The target was ribosome-binding factor A from Deferribacterales.

Target sequence: MRDRRVGELLRSEIMDVIIKEVNDPKIKDVVLTKIDVTKDLSIAKVYFSTYNKSAKEGIERGLNRSAGFIRHCILKGLRLKKVPTLRFIYDDSGDYGQKIDGLLKDITSE

Starting minibinder: SLKKKIKLLEKLFKLEEKLSKKYEKAFKKYEKSGGKSLDVFYTVGDLGNDIDFTYIDIIRVINSQ

All structures and binding effects here were computed rather than measured, so they may be mistaken.

## Mutant 1: position 56

The first mutation was I to V at position 56, in the binder's second helix, where isoleucine only grazed target T85. This raised the predicted affinity, and the mutant became the working design. Valine also just brushed T85, while binder Y42 lost contact with target G62, so the contacts did not explain the gain.

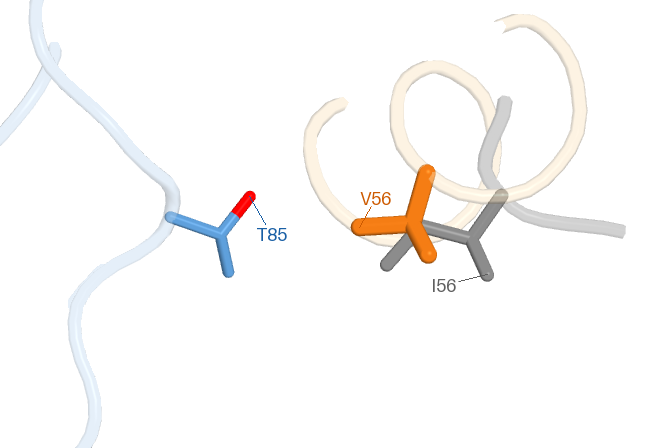
I to V at position 56 beside target T85, with the old side chain gray, the new one orange and the target's residues blue. In every panel, a dashed line is a polar contact in that particular model; the text follows the consensus of the predictions, so the two can differ.

## Mutant 2: positions 49 and 52

Next came N to K at position 49 with D to Y at position 52. N49 had hydrogen-bonded to the target backbone at N64, R65 and G68, while D52 had touched target T85 and formed a salt bridge with R71. The pair gave a large loss in predicted affinity and was dropped. The binder could no longer be placed reliably, perhaps because two compact polar anchors had given way to bigger side chains.

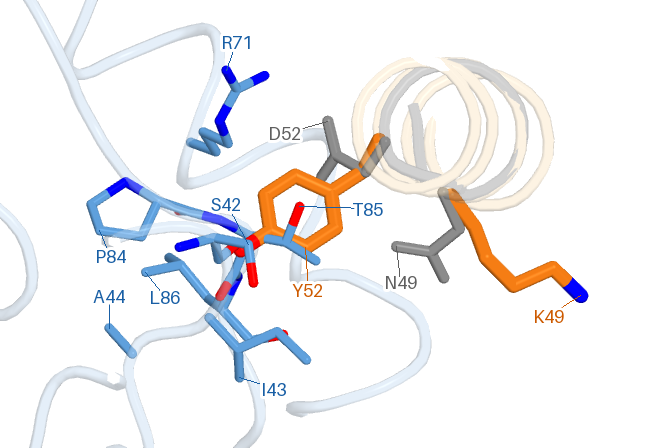
Both mutations, at positions 49 and 52, overlaid on the earlier pose with target S42, I43, R71 and T85.

## Mutant 3: position 55

Y to R at position 55 replaced a tyrosine with no lasting target contact. Predicted recognition of the target improved over the working design, and R55 was kept. The arginine sat near target R71, where two positive charges would ordinarily repel, so the contacts offered no reason for the benefit.

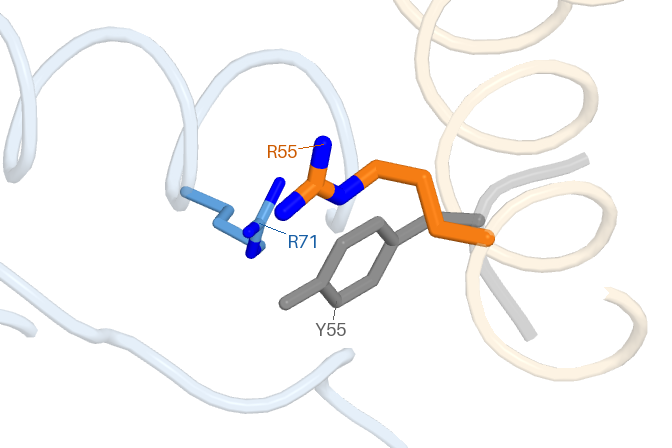
Y to R at position 55, near target R71.

## Mutant 4: positions 23 and 56

This mutant combined Y to G at position 23 with V to N at position 56. Y23, in the first helix, had rested against target H72, and V56 by now lay against target S42, I43 and T85. The predicted effect on binding was strongly unfavorable, and neither mutation was kept. No dependable binding arrangement emerged. Glycine may have loosened the helix, and asparagine may have spoiled a nonpolar contact.

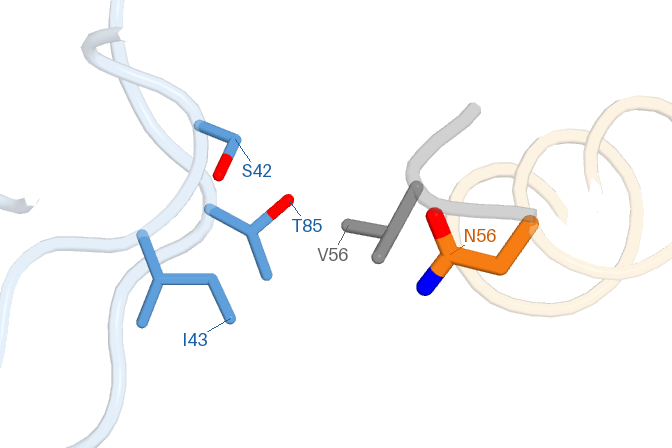
V to N at position 56, with target S42, I43 and T85.

## Mutant 5: positions 23 and 42

Y to T at position 23 was paired with Y to Q at position 42. Y23 had leaned on target H72, while Y42 had hydrogen-bonded to target D24 and touched G62 and R65. Together they rendered the binder far less potent in the prediction, and were discarded. Its placement became uncertain, plausibly because each helix had lost a broad aromatic contact.

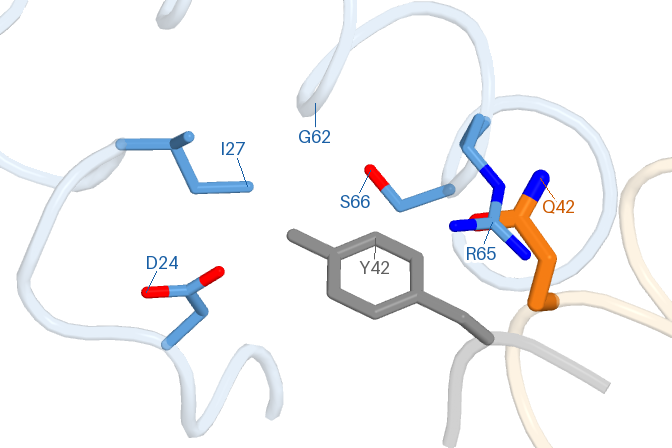
Y to Q at position 42, overlaid on the earlier pose with target D24, G62 and R65.

## Mutant 6: position 56

V to A at position 56 trimmed the side chain that met target S42, I43 and T85. That lowered the predicted affinity, so valine stayed. Alanine seemed too short to reach this patch. Binder D52 also lost its backbone hydrogen bond to target T85, binder F53 its contact there, and binder R60 its salt bridge to target D40, suggesting that valine helped seat this whole stretch of helix.

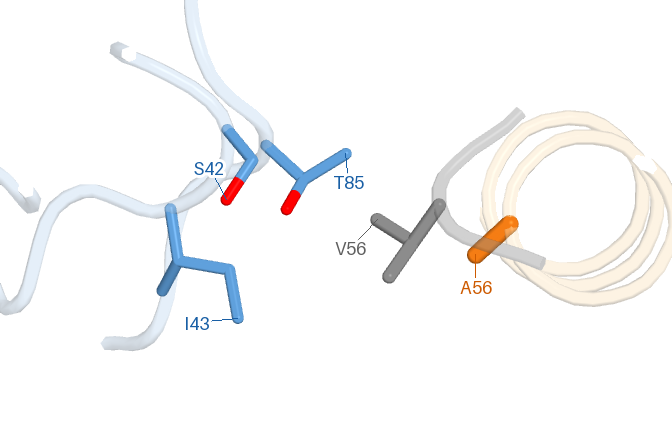
V to A at position 56, with target S42, I43 and T85.

## Mutant 7: position 41

F to Q at position 41 removed a ring that lay against target V22, S66 and F69. Predicted affinity came out roughly level, and the working design kept F41. Glutamine still touched target V22 and F69 and added hydrogen bonds to the backbone of E21 and N23. Binder K36 and L38 also engaged target N23, while binder Y30 and N49 each lost a hydrogen bond. The gains and losses probably offset each other.

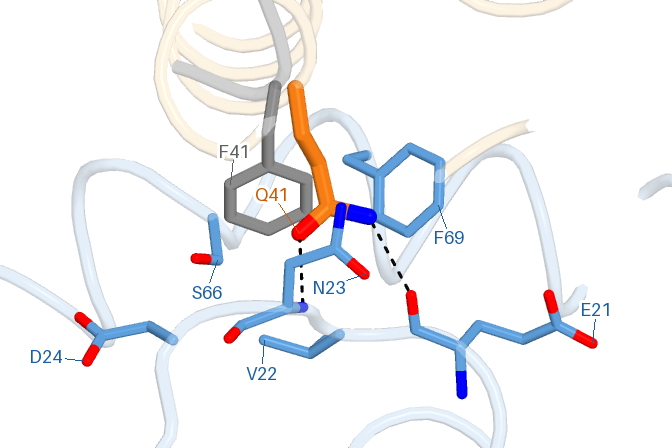
F to Q at position 41, with target E21, V22, N23, S66 and F69.

## Mutant 8: position 42

Y to K at position 42 changed the tyrosine that hydrogen-bonded to target D24 and lay along G62 and R65. Modelled recognition was far poorer than in the working design, so Y42 remained. Instead of pairing with D24, lysine ended up near the positive R65, and binder L38 lost touch with target D24. Repulsion likely compounded the loss of the ring and its hydroxyl.

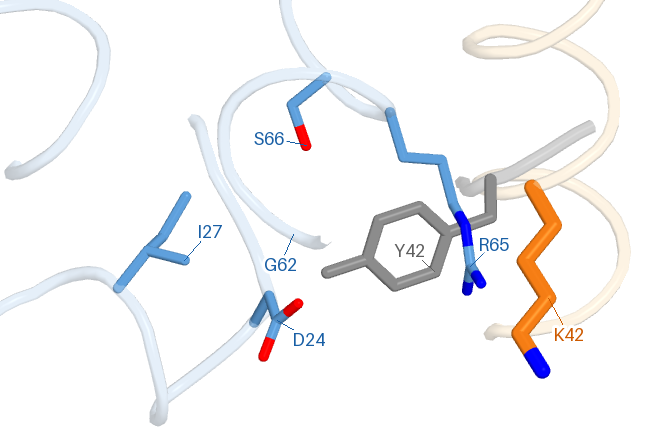
Y to K at position 42, with target D24, G62 and R65.

## Mutant 9: position 56

V to N at position 56 was now tried alone, at the valine facing target S42, I43 and T85. The computed verdict on binding was unfavorable, and valine was retained. Asparagine only skimmed T85, and binder D52 and F53 lost their hold on that residue. As with alanine, the patch apparently missed valine's branched, nonpolar shape. The drop was smaller than in mutant 4, implying that glycine at position 23 had added harm there.

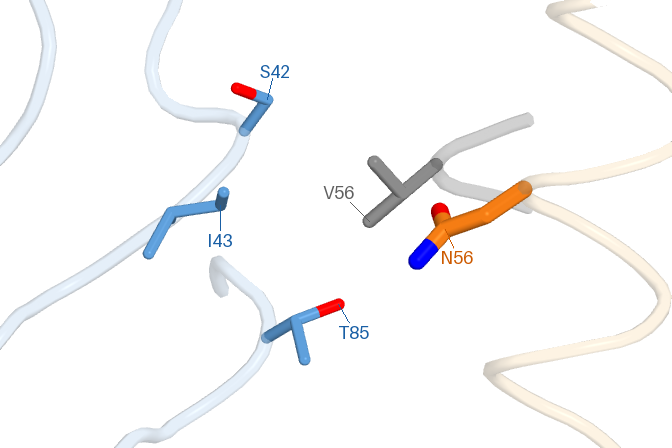
V to N at position 56, beside target S42, I43 and T85.

## Mutant 10: positions 45, 52 and 53

Three mutations came together: G to E at position 45, D to P at position 52 and F to R at position 53. G45 had lightly touched target R65, S66, G68 and F69. D52 had paired with target R71, and both D52 and F53 had contacted target T85. The set left the binder much less potent by prediction and was rejected. No trustworthy complex was found. Crowding by glutamate, a helix disrupted by proline or the lost contacts could each have contributed.

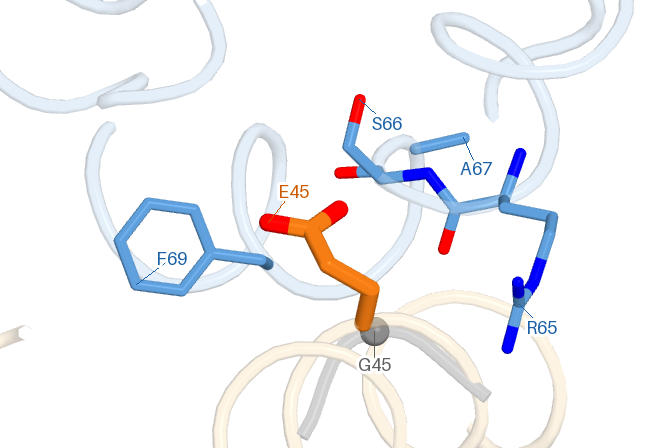
G to E at position 45, overlaid on the earlier pose with target R65, S66, A67 and F69.

## Mutant 11: positions 27, 41 and 53

Here F to Y at position 27 and F to Y at position 53 joined F to Q at position 41. On the target, F27 had touched F69, F53 had touched T85, and F41 had met V22, S66 and F69. The combination raised predicted affinity and became the working design.

Y27 now lay against target H72, Y53 stayed on T85, and Q41 again bonded to the target backbone at E21 and N23, with binder K36 and L38 also engaging N23. Since Q41 alone had been neutral, one or both tyrosines probably mattered, perhaps in concert with it.

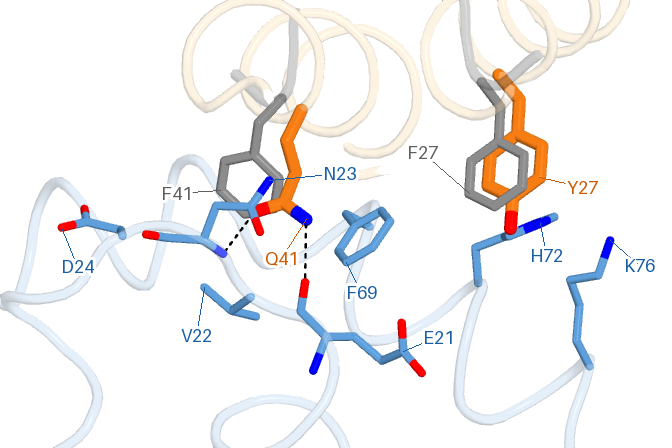
F to Q at position 41 and F to Y at position 27, with target E21, N23, F69 and H72.

## Mutant 12: position 62

I to L at position 62 altered a residue near the binder's C-terminus that made no persistent target contact. The result was approximate parity in predicted affinity, and I62 stayed. Leucine did not engage the target either, as one might expect of a conservative swap outside the interface.

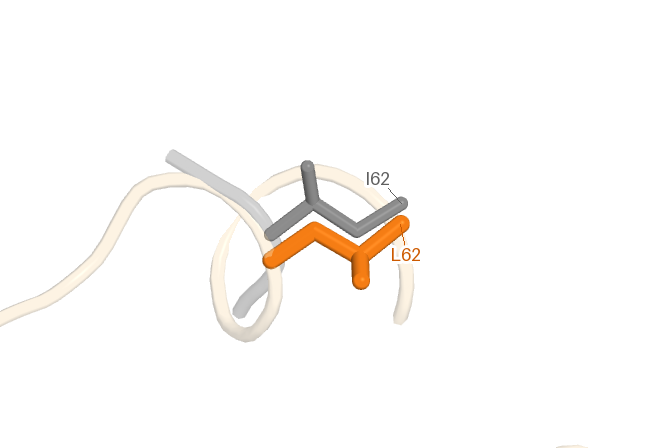
I to L at position 62, with no target residue close enough to draw.

## Mutant 13: position 30

Y to K at position 30 replaced a first-helix ring resting on target F69. Predicted recognition fell far below that of the working design, which kept Y30. Lysine still reached F69, but binder K36 and L38 let go of target N23, and binder Q41 lost its bond to target E21. Contacts gained by binder V44 and N49 did not compensate. The tyrosine may have braced the region where the binder's helices joined.

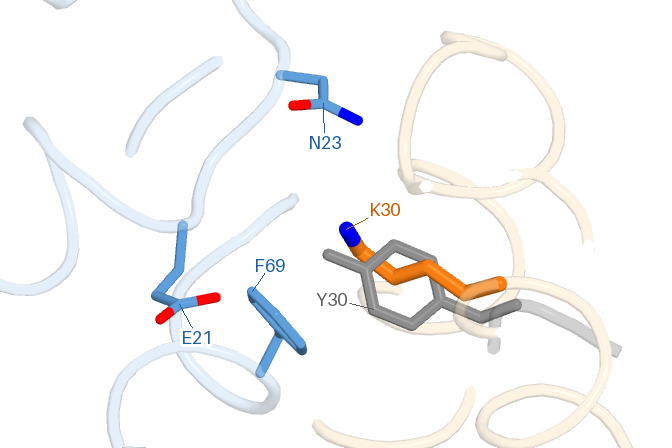
Y to K at position 30, with target E21, N23 and F69.

## Mutant 14: positions 41 and 56

Q to F at position 41 and V to I at position 56 restored two starting residues. Q41 had bonded to the target backbone at E21 and N23, and V56 had met target S42, I43 and T85. The prediction for binding was unfavorable, so both reversions were dropped. F41 regained target S66 but could not make glutamine's hydrogen bonds, and I56 touched only T85. Binder K36 and D52 also lost backbone hydrogen bonds. Either site could have been responsible, though mutant 1 had already favored valine.

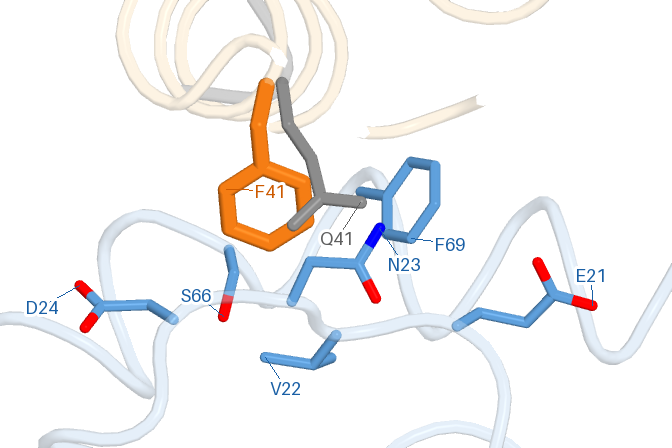
Q to F at position 41, with target E21, V22, N23, S66 and F69.

## Mutant 15: positions 10, 61 and 62

This mutant carried E to K at position 10, V to T at position 61 and I to A at position 62, all at sites without stable target contacts. They made the binder neither clearly more nor less potent in the prediction, and were not adopted. The new residues also stayed off the target, and scattered contact changes elsewhere apparently balanced out.

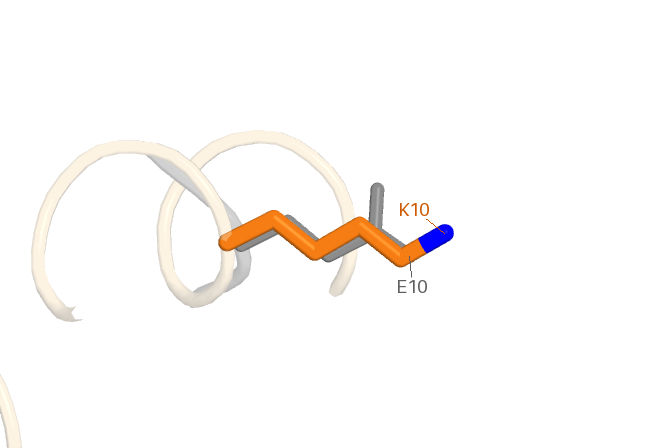
E to K at position 10, with no target residue near enough to show.

## Mutant 16: position 23

Y to L at position 23 exchanged a tyrosine that both lay against target H72 and hydrogen-bonded to it. This reduced the computed affinity, and Y23 was retained. Leucine preserved the contact without the hydrogen bond, and binder K36 lost its bond to target N23, although binder Y27, Y30 and V44 gained contacts. Tyrosine's bond to H72 came and went between designs, so its flat ring may have mattered as much as its hydroxyl.

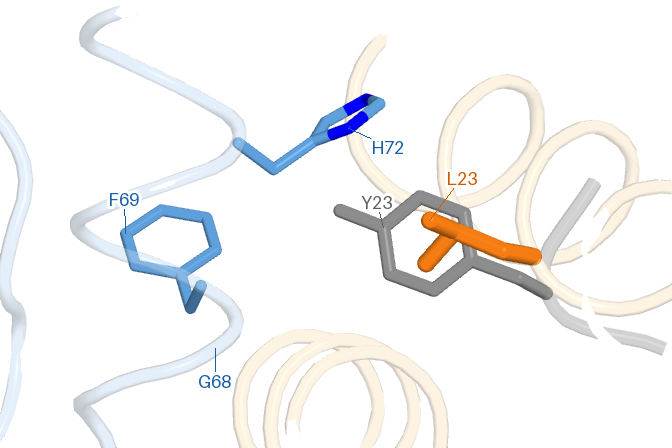
Y to L at position 23, with target G68, F69 and H72.

## Mutant 17: positions 16 and 40

E to Y at position 16 came with V to I at position 40, one in each helix, and neither old residue had consistently touched the target. The pair produced a gain in predicted affinity and was carried forward. Neither new residue engaged the target, leaving the gain unexplained by contacts. An effect on the binder's own fold was one possibility.

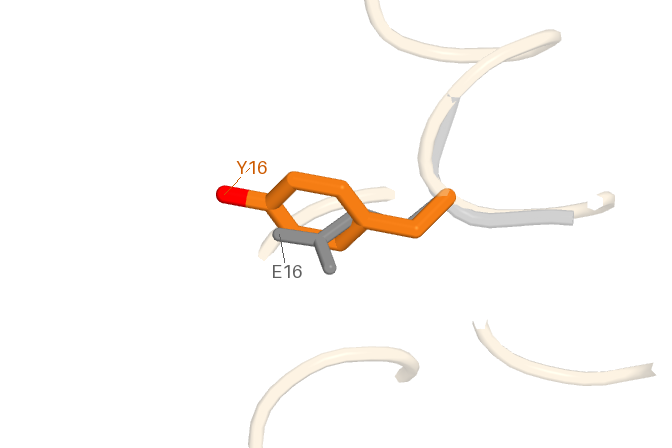
E to Y at position 16, with no target residue close enough to draw.

## Mutant 18: positions 46, 48 and 60

The mutations were D to G at position 46, G to L at position 48 and R to Q at position 60. D46 and R60 had formed salt bridges with target R65 and D40 respectively, R60 had also hydrogen-bonded to target S42, and G48 had grazed target G68 and H72. Predicted recognition was much poorer than in the working design, which stood unchanged.

Both salt bridges disappeared. L48 settled against target G68 and H72, but binder Y23 lost its packing there, and binder D52 and I59 also shed contacts. Lost charge pairing and crowding by leucine were plausible causes that this mutant could not separate.

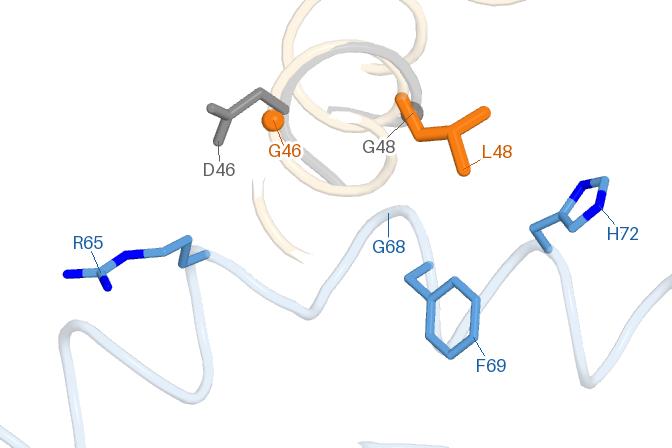
G to L at position 48 and D to G at position 46, with target R65, G68, F69 and H72.

## What the predictions favored

The best design was mutant 17, predicted to bind far better than the start. It had accumulated Y16, Y27, I40, Q41, Y53, R55 and V56.

Final sequence: SLKKKIKLLEKLFKLYEKLSKKYEKAYKKYEKSGGKSLDIQYTVGDLGNDIDYTRVDIIRVINSQ

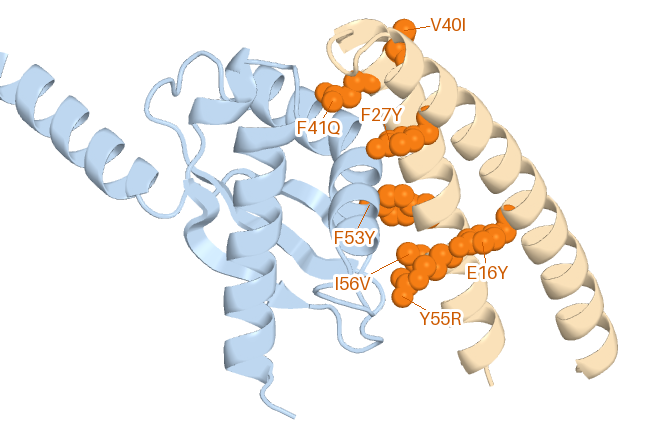
The final complex, with the target pale blue, the binder pale orange and side chains that differ from the start as orange spheres.

The predictions favored aromatic residues at binder positions 23, 27 and 30, along target F69, H72 and K76. Near target E21 to D24, they preferred tyrosine at position 42 and accepted glutamine at 41, which brought a gain only alongside Y27 and Y53. At position 56, valine suited target S42, I43 and T85 better than isoleucine, alanine or asparagine.

The best design also kept binder D46, D52 and R60 opposite target R65, R71 and D40, an asparagine at 49 to bond with the target backbone, and glycines at the close approaches of 45 and 48. These were only mutated in groups, so their individual importance remained an inference. Positions 10, 61 and 62 tolerated the changes tried. The predictions argued against lysine at 30 or 42, losing the ring at 23, and removing polar anchors while adding bulk at those glycines.